Nanobody swaps on a GGDEF domain, worked through one step at a time

The surface at stake is a shallow, mostly polar patch where two helical stretches of the target and the loops beside them come together. It carries positive arginines and negative acids within a short distance of each other, with small residues such as serine, glycine and alanine between them. The target is a GGDEF domain-containing protein from Acinetobacter, and the sequence shown may be only one domain of it. GGDEF domains are best known for making the bacterial signal molecule cyclic di-GMP. The binder is a nanobody, a single antibody domain that reaches its target mainly through three loops, CDR1, CDR2 and CDR3.

Target sequence: MLNIFKNNQFRHNSALIFIDNNKFKAINDHYGHLAGDAVLREMANRLMQSVRQEDFISRLGGDEFAIILHTIHHSDHLQTIAEGLLASCDEPLDFNGQLIHFSFSLGIAFSQFADNPDDLVMQADQAMYKA
Starting binder sequence: QVQLQESGGGLVQAGGSLRLSCAASGNTFSNNVMGWYRQAPGKEREFVAAIYRNGTAAYADSVKGRFTISRDNAKNTVYLQMNSLKPEDTAVYYCASGWGEYWGQGTQVTVSS

Both chains are numbered sequentially from their first residue. All structures and outcomes here are computed by a prediction model, not measured, and real binding may differ.

In the starting pose, CDR1 places the binder's Asn32 against the target's Arg52. In CDR2, Tyr52 lies on the target's Gln49, Ser50 and Ser88, and Asn54 bonds to Gln49 through its backbone. In CDR3, Trp99 lies on the target's Thr80, Ile81 and Gly84, while Glu101 forms a salt bridge with Arg52. Each step below tries one or more swaps on the best design so far, and a swap is carried forward only if the result is predicted to be better.

Q: The binder's Asn32, in CDR1, packs against the target's Arg52. The swap Asn32Glu puts a negative charge there. After it, does the binder bind the target more or less avidly?
A: More avidly, the model predicts, so Glu32 is carried forward. Glu32 still packs on Arg52, and its side chain now hydrogen-bonds to the backbone of the target's Gln53. Nearby, the binder's Arg53 gains a backbone-to-backbone bond with Gln49 and packs on Gln53. A likely reason is charge: an acid suits a neighbouring arginine better than a neutral amide does.

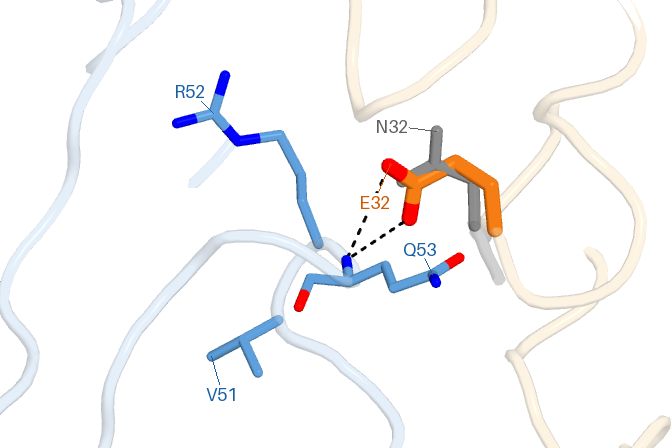
Close-up of Asn32Glu, with the old side chain in gray, the new one in orange and the target's Val51, Arg52 and Gln53 in blue. Throughout, dashed lines are the polar contacts of just the one model drawn; the text counts only contacts that most of the models share.

Q: Glu101, in CDR3, forms a salt bridge with the target's Arg52, though it also sits near the like-charged Glu54. It packs on His77 and bonds to it through its backbone. Does Glu101Arg reduce the binder's affinity for the target?
A: Yes, predicted affinity falls by a large margin, and the best design so far keeps Glu101. The model finds no placement for Arg101 that it trusts, so there are no new contacts to read. The swap probably fails on charge, since it sets one arginine facing another.

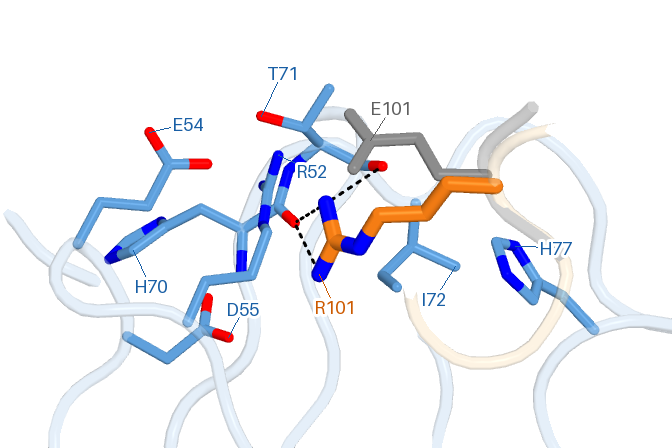
Close-up of Glu101Arg, with the target's Arg52, Glu54, Asp55, His70, Thr71, Ile72 and His77 drawn.

Q: Gly100 lies between Trp99 and Glu101 in CDR3 and only grazes the target's His77. Does the Gly100Ser variant lose affinity for the target?
A: Yes, a large loss is predicted, and Gly100 stays. Ser100 has no reliable position in the model. The old contacts do not explain so big a drop, because glycine had little to lose. One inference is that the loop has no room for even a small side chain here.

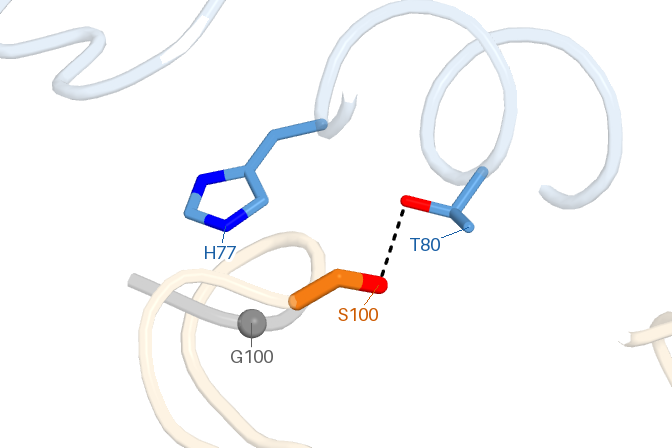
Close-up of Gly100Ser, with the target's His77 and Thr80 drawn.

Q: Two CDR2 residues change together, Tyr52Met and Arg53Asp. Tyr52 packs on the target's Gln49 and Ser50, and its side chain hydrogen-bonds to the backbone of Gly84. Arg53 reaches the backbone of Met48 with its side chain, shares a backbone-to-backbone bond with Gln49, and packs on Gln53. After both swaps, does the binder bind the target more or less avidly?
A: Far less avidly, by prediction, so neither swap is kept. The model cannot place either new residue with confidence. Methionine lacks tyrosine's ring and hydroxyl, and aspartate reverses arginine's charge. Either change could do the damage, and this step cannot say which does.

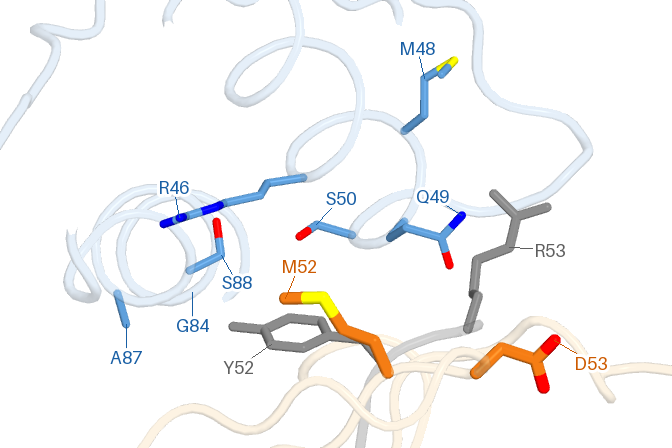
Close-up of Tyr52Met and Arg53Asp, with the target's Arg46, Met48, Gln49, Ser50, Gly84, Ala87 and Ser88 drawn.

Q: Gly100 comes up again, still with only a light touch on the target's His77. This time the replacement is long and positively charged. Does Gly100Lys reduce the binder's affinity for the target?
A: Yes, affinity is expected to drop sharply, and glycine is retained. Lys100 is left without a dependable pose. Its bulk is a plausible cause, in keeping with the result for the much smaller serine.

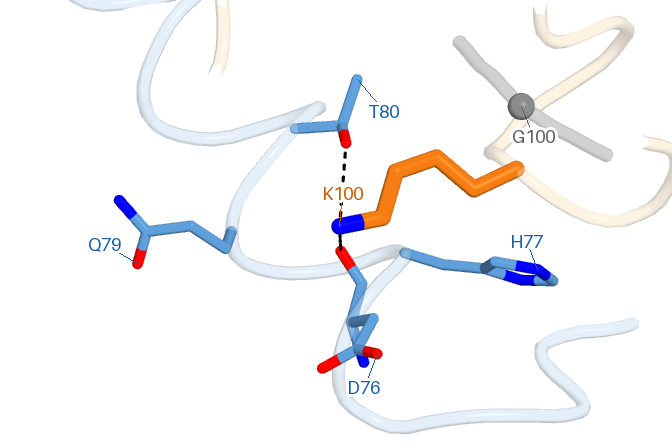
Close-up of Gly100Lys, with the target's Asp76, His77, Gln79 and Thr80 drawn.

Q: Tyr52 packs on the target's Gln49 and Ser50 and hydrogen-bonds through its side chain to the backbone of Gly84. Tyr52Phe keeps the aromatic ring and removes only the hydroxyl. Does the Tyr52Phe variant lose affinity for the target?
A: Yes, and the modelled loss is large, so Tyr52 remains. Phe52 does not settle into a pose the model trusts. Because the hydroxyl is the only thing removed, its polar bond to the target is probably worth a great deal here.

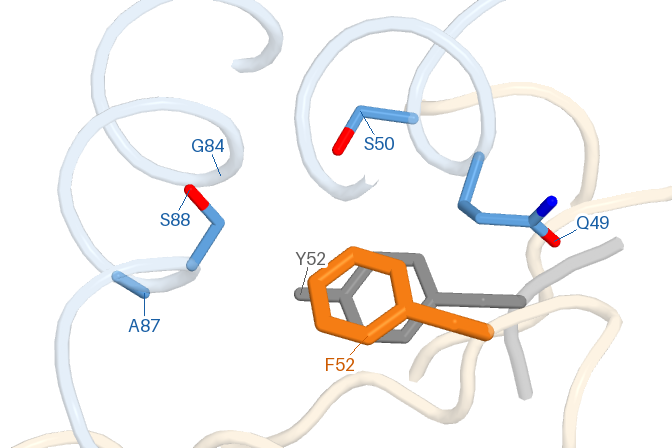
Close-up of Tyr52Phe, with the target's Gln49, Ser50, Gly84, Ala87 and Ser88 drawn.

Q: Gly100 now gives way to an acid, next door to Glu101, which is already negative. The glycine itself makes only slight contact with the target's His77. After Gly100Asp, does the binder bind the target more or less avidly?
A: Much less avidly, according to the model, and the swap is dropped. The position of Asp100 is too uncertain to interpret. Serine, lysine and aspartate differ in charge but are all larger than glycine, so size looks like the likelier common problem.

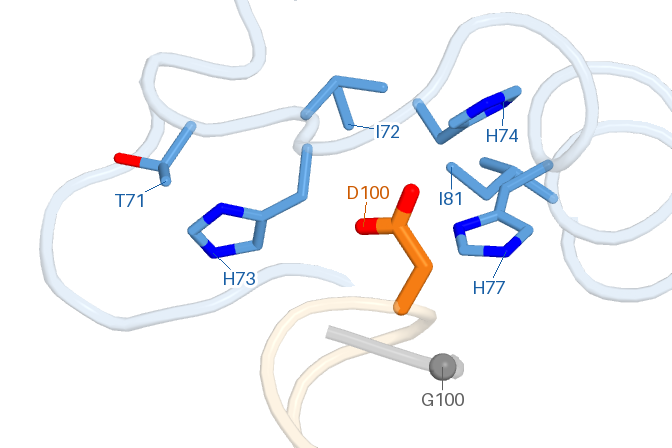
Close-up of Gly100Asp, with the target's Thr71, Ile72, His73, His74, His77 and Ile81 drawn.

Q: Glu32, in CDR1, packs on the target's Arg52 and hydrogen-bonds through its side chain to the backbone of Gln53. Does Glu32Ser reduce the binder's affinity for the target?
A: Yes, affinity is predicted to fall steeply, and Glu32 stays. Ser32 makes no lasting contact with the target. The binder's Arg53 also loses its backbone-to-backbone bond with Gln49 and its packing on Gln53, while the binder's Asp61 comes close to the like-charged Asp90. Serine is probably too short, and lacks the charge, to do glutamate's work beside Arg52.

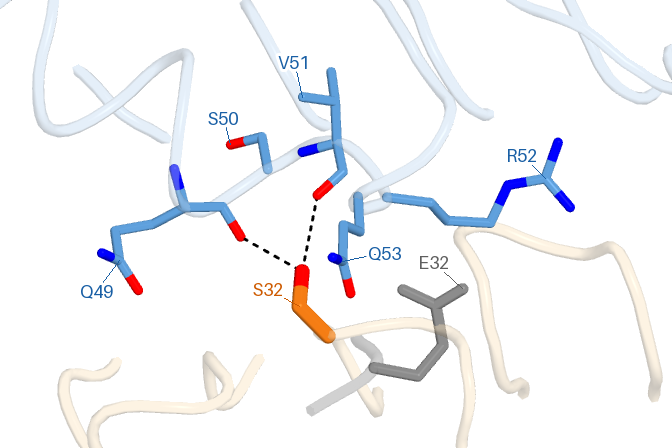
Close-up of Glu32Ser, with the target's Gln49, Ser50, Val51, Arg52 and Gln53 drawn.

Q: Two swaps come together, Asn31Pro in CDR1 and Thr56Arg in CDR2. Asn31 only brushes the target's Gln53, and Thr56 has no steady contact. Does the double variant lose affinity for the target?
A: No, it is predicted to gain affinity, so Pro31 and Arg56 are both carried forward. Pro31 makes no steady contact. Arg56 forms a salt bridge with the target's Glu91 and packs on Arg46, whose like charge is a drawback. Elsewhere, the binder's Val33 now packs on Ser50 and its Arg53 on Gln49. The new salt bridge may help, but this step does not separate the two swaps.

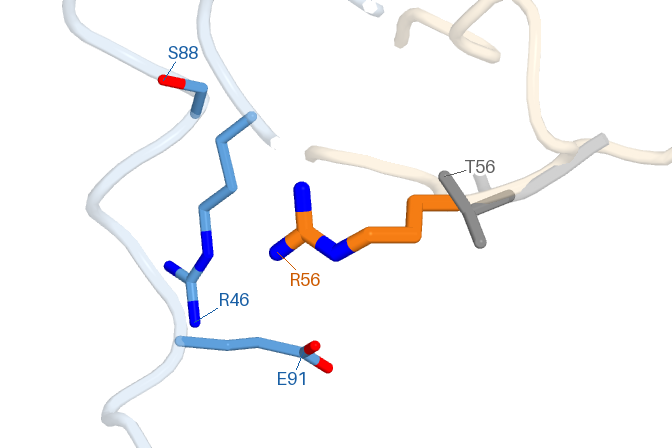
Close-up of Thr56Arg, with the target's Arg46, Ser88 and Glu91 drawn.

Q: Val33, in CDR1, packs on the target's Ser50. After Val33Pro, does the binder bind the target more or less avidly?
A: More avidly, the prediction suggests, and Pro33 joins the best design so far. Pro33 packs on Val51 as well as Ser50, while the binder's Arg53 gives up its side-chain bond to the backbone of Met48. Proline is compact and nonpolar, as valine is, so the added packing on Val51 is a reasonable, if partial, explanation.

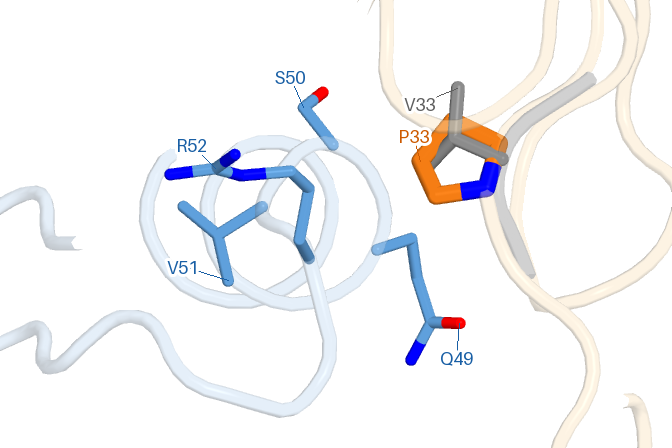
Close-up of Val33Pro, with the target's Gln49, Ser50, Val51 and Arg52 drawn.

Q: Gly100 now lightly touches both His77 and Thr80 of the target. Does Gly100Asn reduce the binder's affinity for the target?
A: Yes, affinity is predicted to decrease, and glycine is kept. Asn100 itself still only skims His77. The changes lie around it: the binder's Trp99 loses its hydrogen bond to the backbone of Ser50 and its packing on Thr80, and Glu32 loses its bond to the backbone of Gln53. Arg53 picks up contacts with Met48, Arg52 and Gln53, apparently without making up the difference. The added side chain may be pushing its neighbour Trp99 out of place.

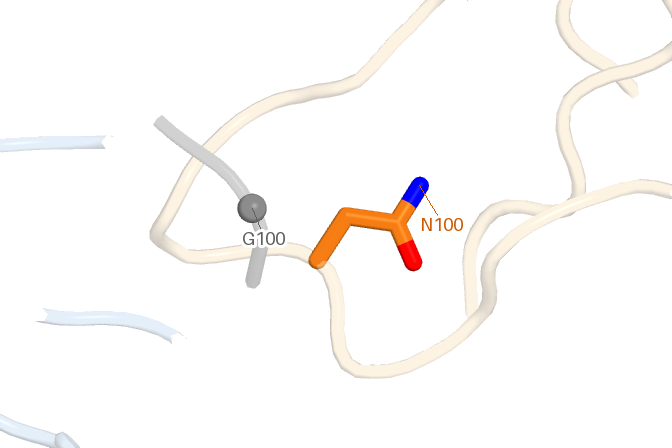
Close-up of Gly100Asn, with the old binder laid onto the new pose and no target residue close enough to be drawn.

Q: Trp99, in CDR3, packs on the target's Thr80, Ile81 and Gly84, and its side chain hydrogen-bonds to the backbone of Ser50. Does the Trp99Thr variant lose affinity for the target?
A: Yes, affinity is lost in the model, and Trp99 stays. Thr99 packs on Arg52 instead. Bonds from the binder's Ser30 and Glu32 to Gln53, and from the backbone of Gly98 to His77, disappear, while Arg53 gains bonds to the backbones of Met48 and Val51. Threonine is probably too small to cover the area that the broad aromatic ring of tryptophan fills.

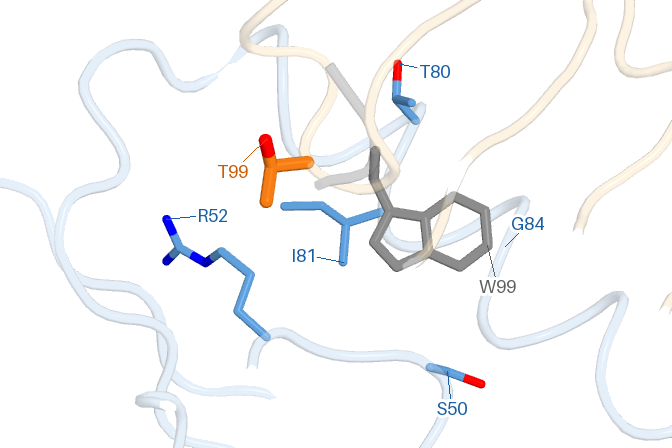
Close-up of Trp99Thr, with the target's Ser50, Arg52, Thr80, Ile81 and Gly84 drawn.

Q: Arg56, in CDR2, packs on the target's Arg46 despite their like charges, and in the current pose its salt bridge with Glu91 is no longer seen. After Arg56Thr, does the binder bind the target more or less avidly?
A: Apparently neither; predicted binding is about the same, and the best design so far keeps Arg56. Thr56 has no steady contact, and the binder's Asp61 no longer sits close to the like-charged Asp90. Perhaps the packing lost and the repulsion relieved roughly cancel.

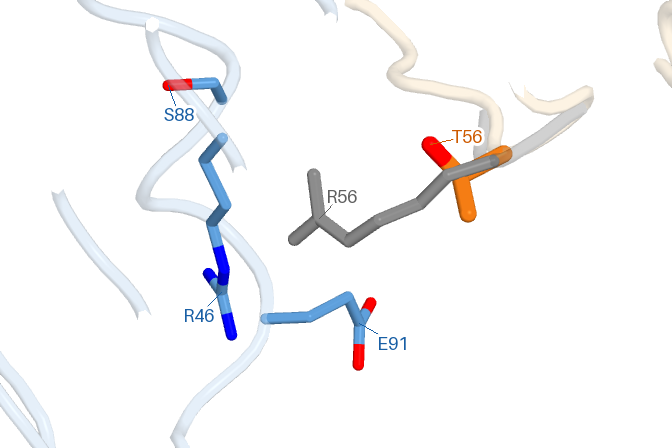
Close-up of Arg56Thr, with the target's Arg46, Ser88 and Glu91 drawn.

Q: Thr28Ile in CDR1 is paired with Glu101Asp in CDR3. Thr28 has no steady contact. Glu101 holds its salt bridge with the target's Arg52, lies near Glu54, and both packs on His77 and bonds to it through its backbone. Do the two swaps reduce the binder's affinity for the target?
A: No, affinity seems steady in the prediction, and the best design so far is unchanged. Ile28 touches nothing steadily. Asp101 keeps the salt bridge but loses both contacts with His77, while the binder's Arg53 packs on Gln53 and the backbone of Tyr59 bonds to Asp90. Keeping the negative charge probably matters more than the exact length of the side chain.

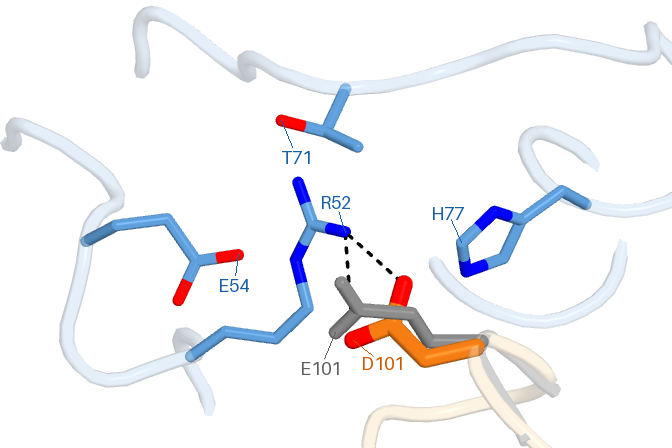
Close-up of Glu101Asp, with the target's Arg52, Glu54, Thr71 and His77 drawn.

Q: Pro33Asp in CDR1 and Tyr52Lys in CDR2 are made together. Pro33 packs on the target's Ser50 and Val51. Tyr52 packs on Gln49, Ser50 and Ser88, and its side chain hydrogen-bonds to the backbones of Gly84 and Ser88. Does this double variant lose affinity for the target?
A: Yes, a large loss is predicted, and both swaps are set aside. Neither new residue has a pose that can be trusted. Lysine lacks the ring and hydroxyl of tyrosine, which may be enough to account for the drop, but the part played by Asp33 remains unknown.

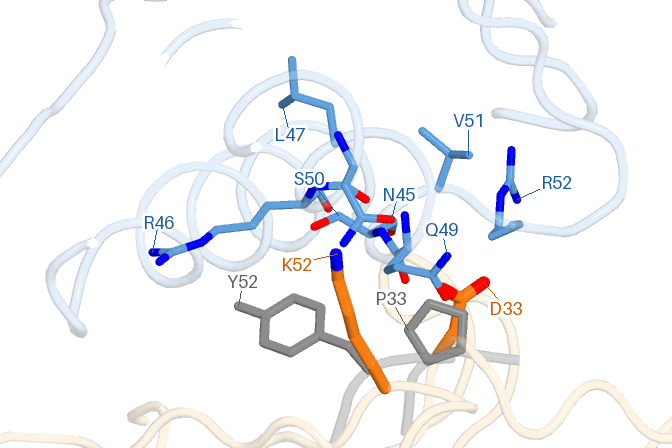
Close-up of Pro33Asp and Tyr52Lys, with the variant laid onto the earlier design's pose and the target's Asn45, Arg46, Leu47, Gln49, Ser50, Val51 and Arg52 drawn.

Q: In CDR3, Gly100Ala is combined with Glu101Thr. Gly100 lightly touches the target's His77 and Thr80. Glu101 has its salt bridge with Arg52, the nearby like charge of Glu54, and its packing and backbone bond on His77. After both swaps, does the binder bind the target more or less avidly?
A: Far less avidly, the model expects, so the original pair stays. Ala100 packs on His77 and Thr80, and Thr101 hydrogen-bonds to Arg52 and to the backbone of Thr71, on which it also packs. Even so, the salt bridge is gone, along with Glu32's bond to Gln53, Gly98's backbone bond to His77 and Trp99's packing on Thr80. Losing the charge at 101 is a likely factor, though the alanine may share the blame.

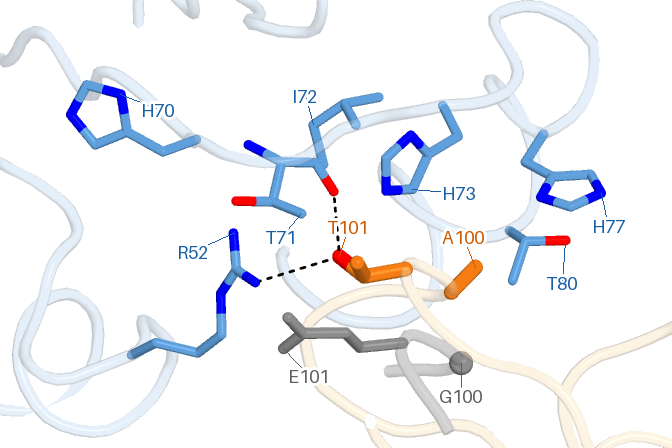
Close-up of Gly100Ala and Glu101Thr, with the target's Arg52, His70, Thr71, Ile72, His73, His77 and Thr80 drawn.

Q: Thr28Ile is now made alone. Thr28, in CDR1, has no steady contact with the target. Does it reduce the binder's affinity for the target?
A: No, predicted affinity holds about level, and Thr28 is kept. Ile28 makes no steady contact either, so a neutral result is what one would expect of a residue that sits away from the interface.

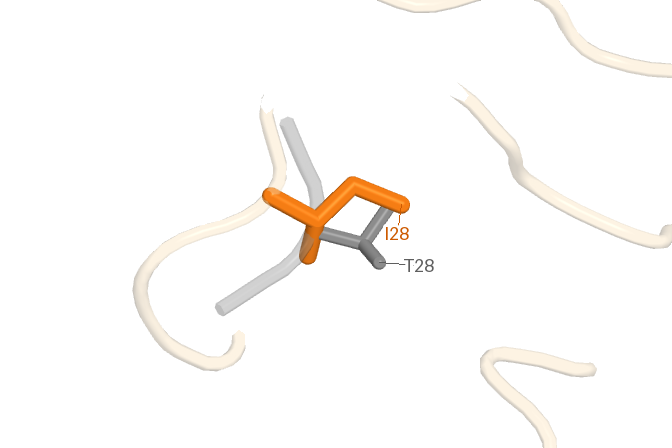
Close-up of Thr28Ile, with no target residue close enough to be drawn.

The overall best is therefore the design carrying Asn31Pro, Asn32Glu, Val33Pro and Thr56Arg. It is predicted to bind far more strongly than the starting binder, and the model is confident of its interface.

Final binder sequence: QVQLQESGGGLVQAGGSLRLSCAASGNTFSPEPMGWYRQAPGKEREFVAAIYRNGRAAYADSVKGRFTISRDNAKNTVYLQMNSLKPEDTAVYYCASGWGEYWGQGTQVTVSS

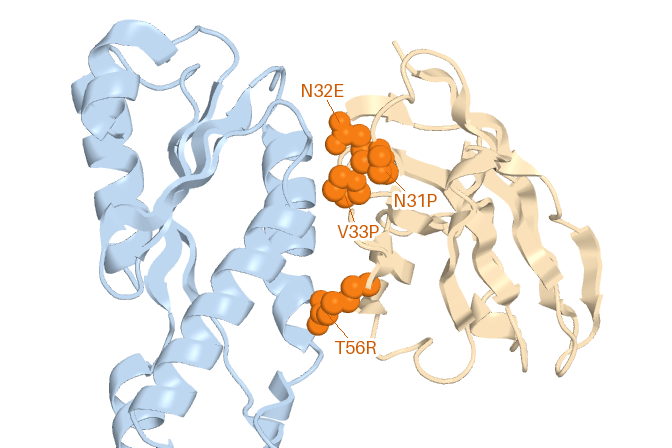
The whole final complex, with the target in pale blue, the binder in pale orange and the side chains that differ from the start as orange spheres.

What does this target want from a binder? The predictions favor an acid at each side of the target's Arg52. At position 32 glutamate does better than asparagine or serine. At 101 a negative charge appears to be what counts: arginine fares far worse, and aspartate, tried only alongside Thr28Ile, seems to be tolerated. Position 52 calls for tyrosine with its hydroxyl intact, since even phenylalanine is predicted to cost a great deal. Position 99 favors a broad aromatic side chain that can lie on Thr80, Ile81 and Gly84; threonine is a poor substitute.

Position 100 is best left as glycine. Serine, lysine, aspartate and asparagine are all predicted to weaken binding, and alanine did no better in company with Glu101Thr. At position 33 a compact nonpolar residue suits the ground beside Ser50 and Val51, with proline favored over valine. Asp33 was seen only with Tyr52Lys, so its own effect is open.

Some positions leave more freedom. Arginine and threonine at 56 are predicted to be about equal in the later design, which hints that Pro31 may have brought much of the gain when the two arrived together, though Pro31 was never tested alone. Position 28 seems indifferent to the one swap tried. Arg53 and Asn54 both meet Gln49, but Arg53 was changed only alongside Tyr52 and Asn54 not at all, so their importance is inferred from contacts alone. The things to avoid are a positive charge facing Arg52, any side chain at position 100, and the loss of the polar or aromatic parts of Tyr52 and Trp99.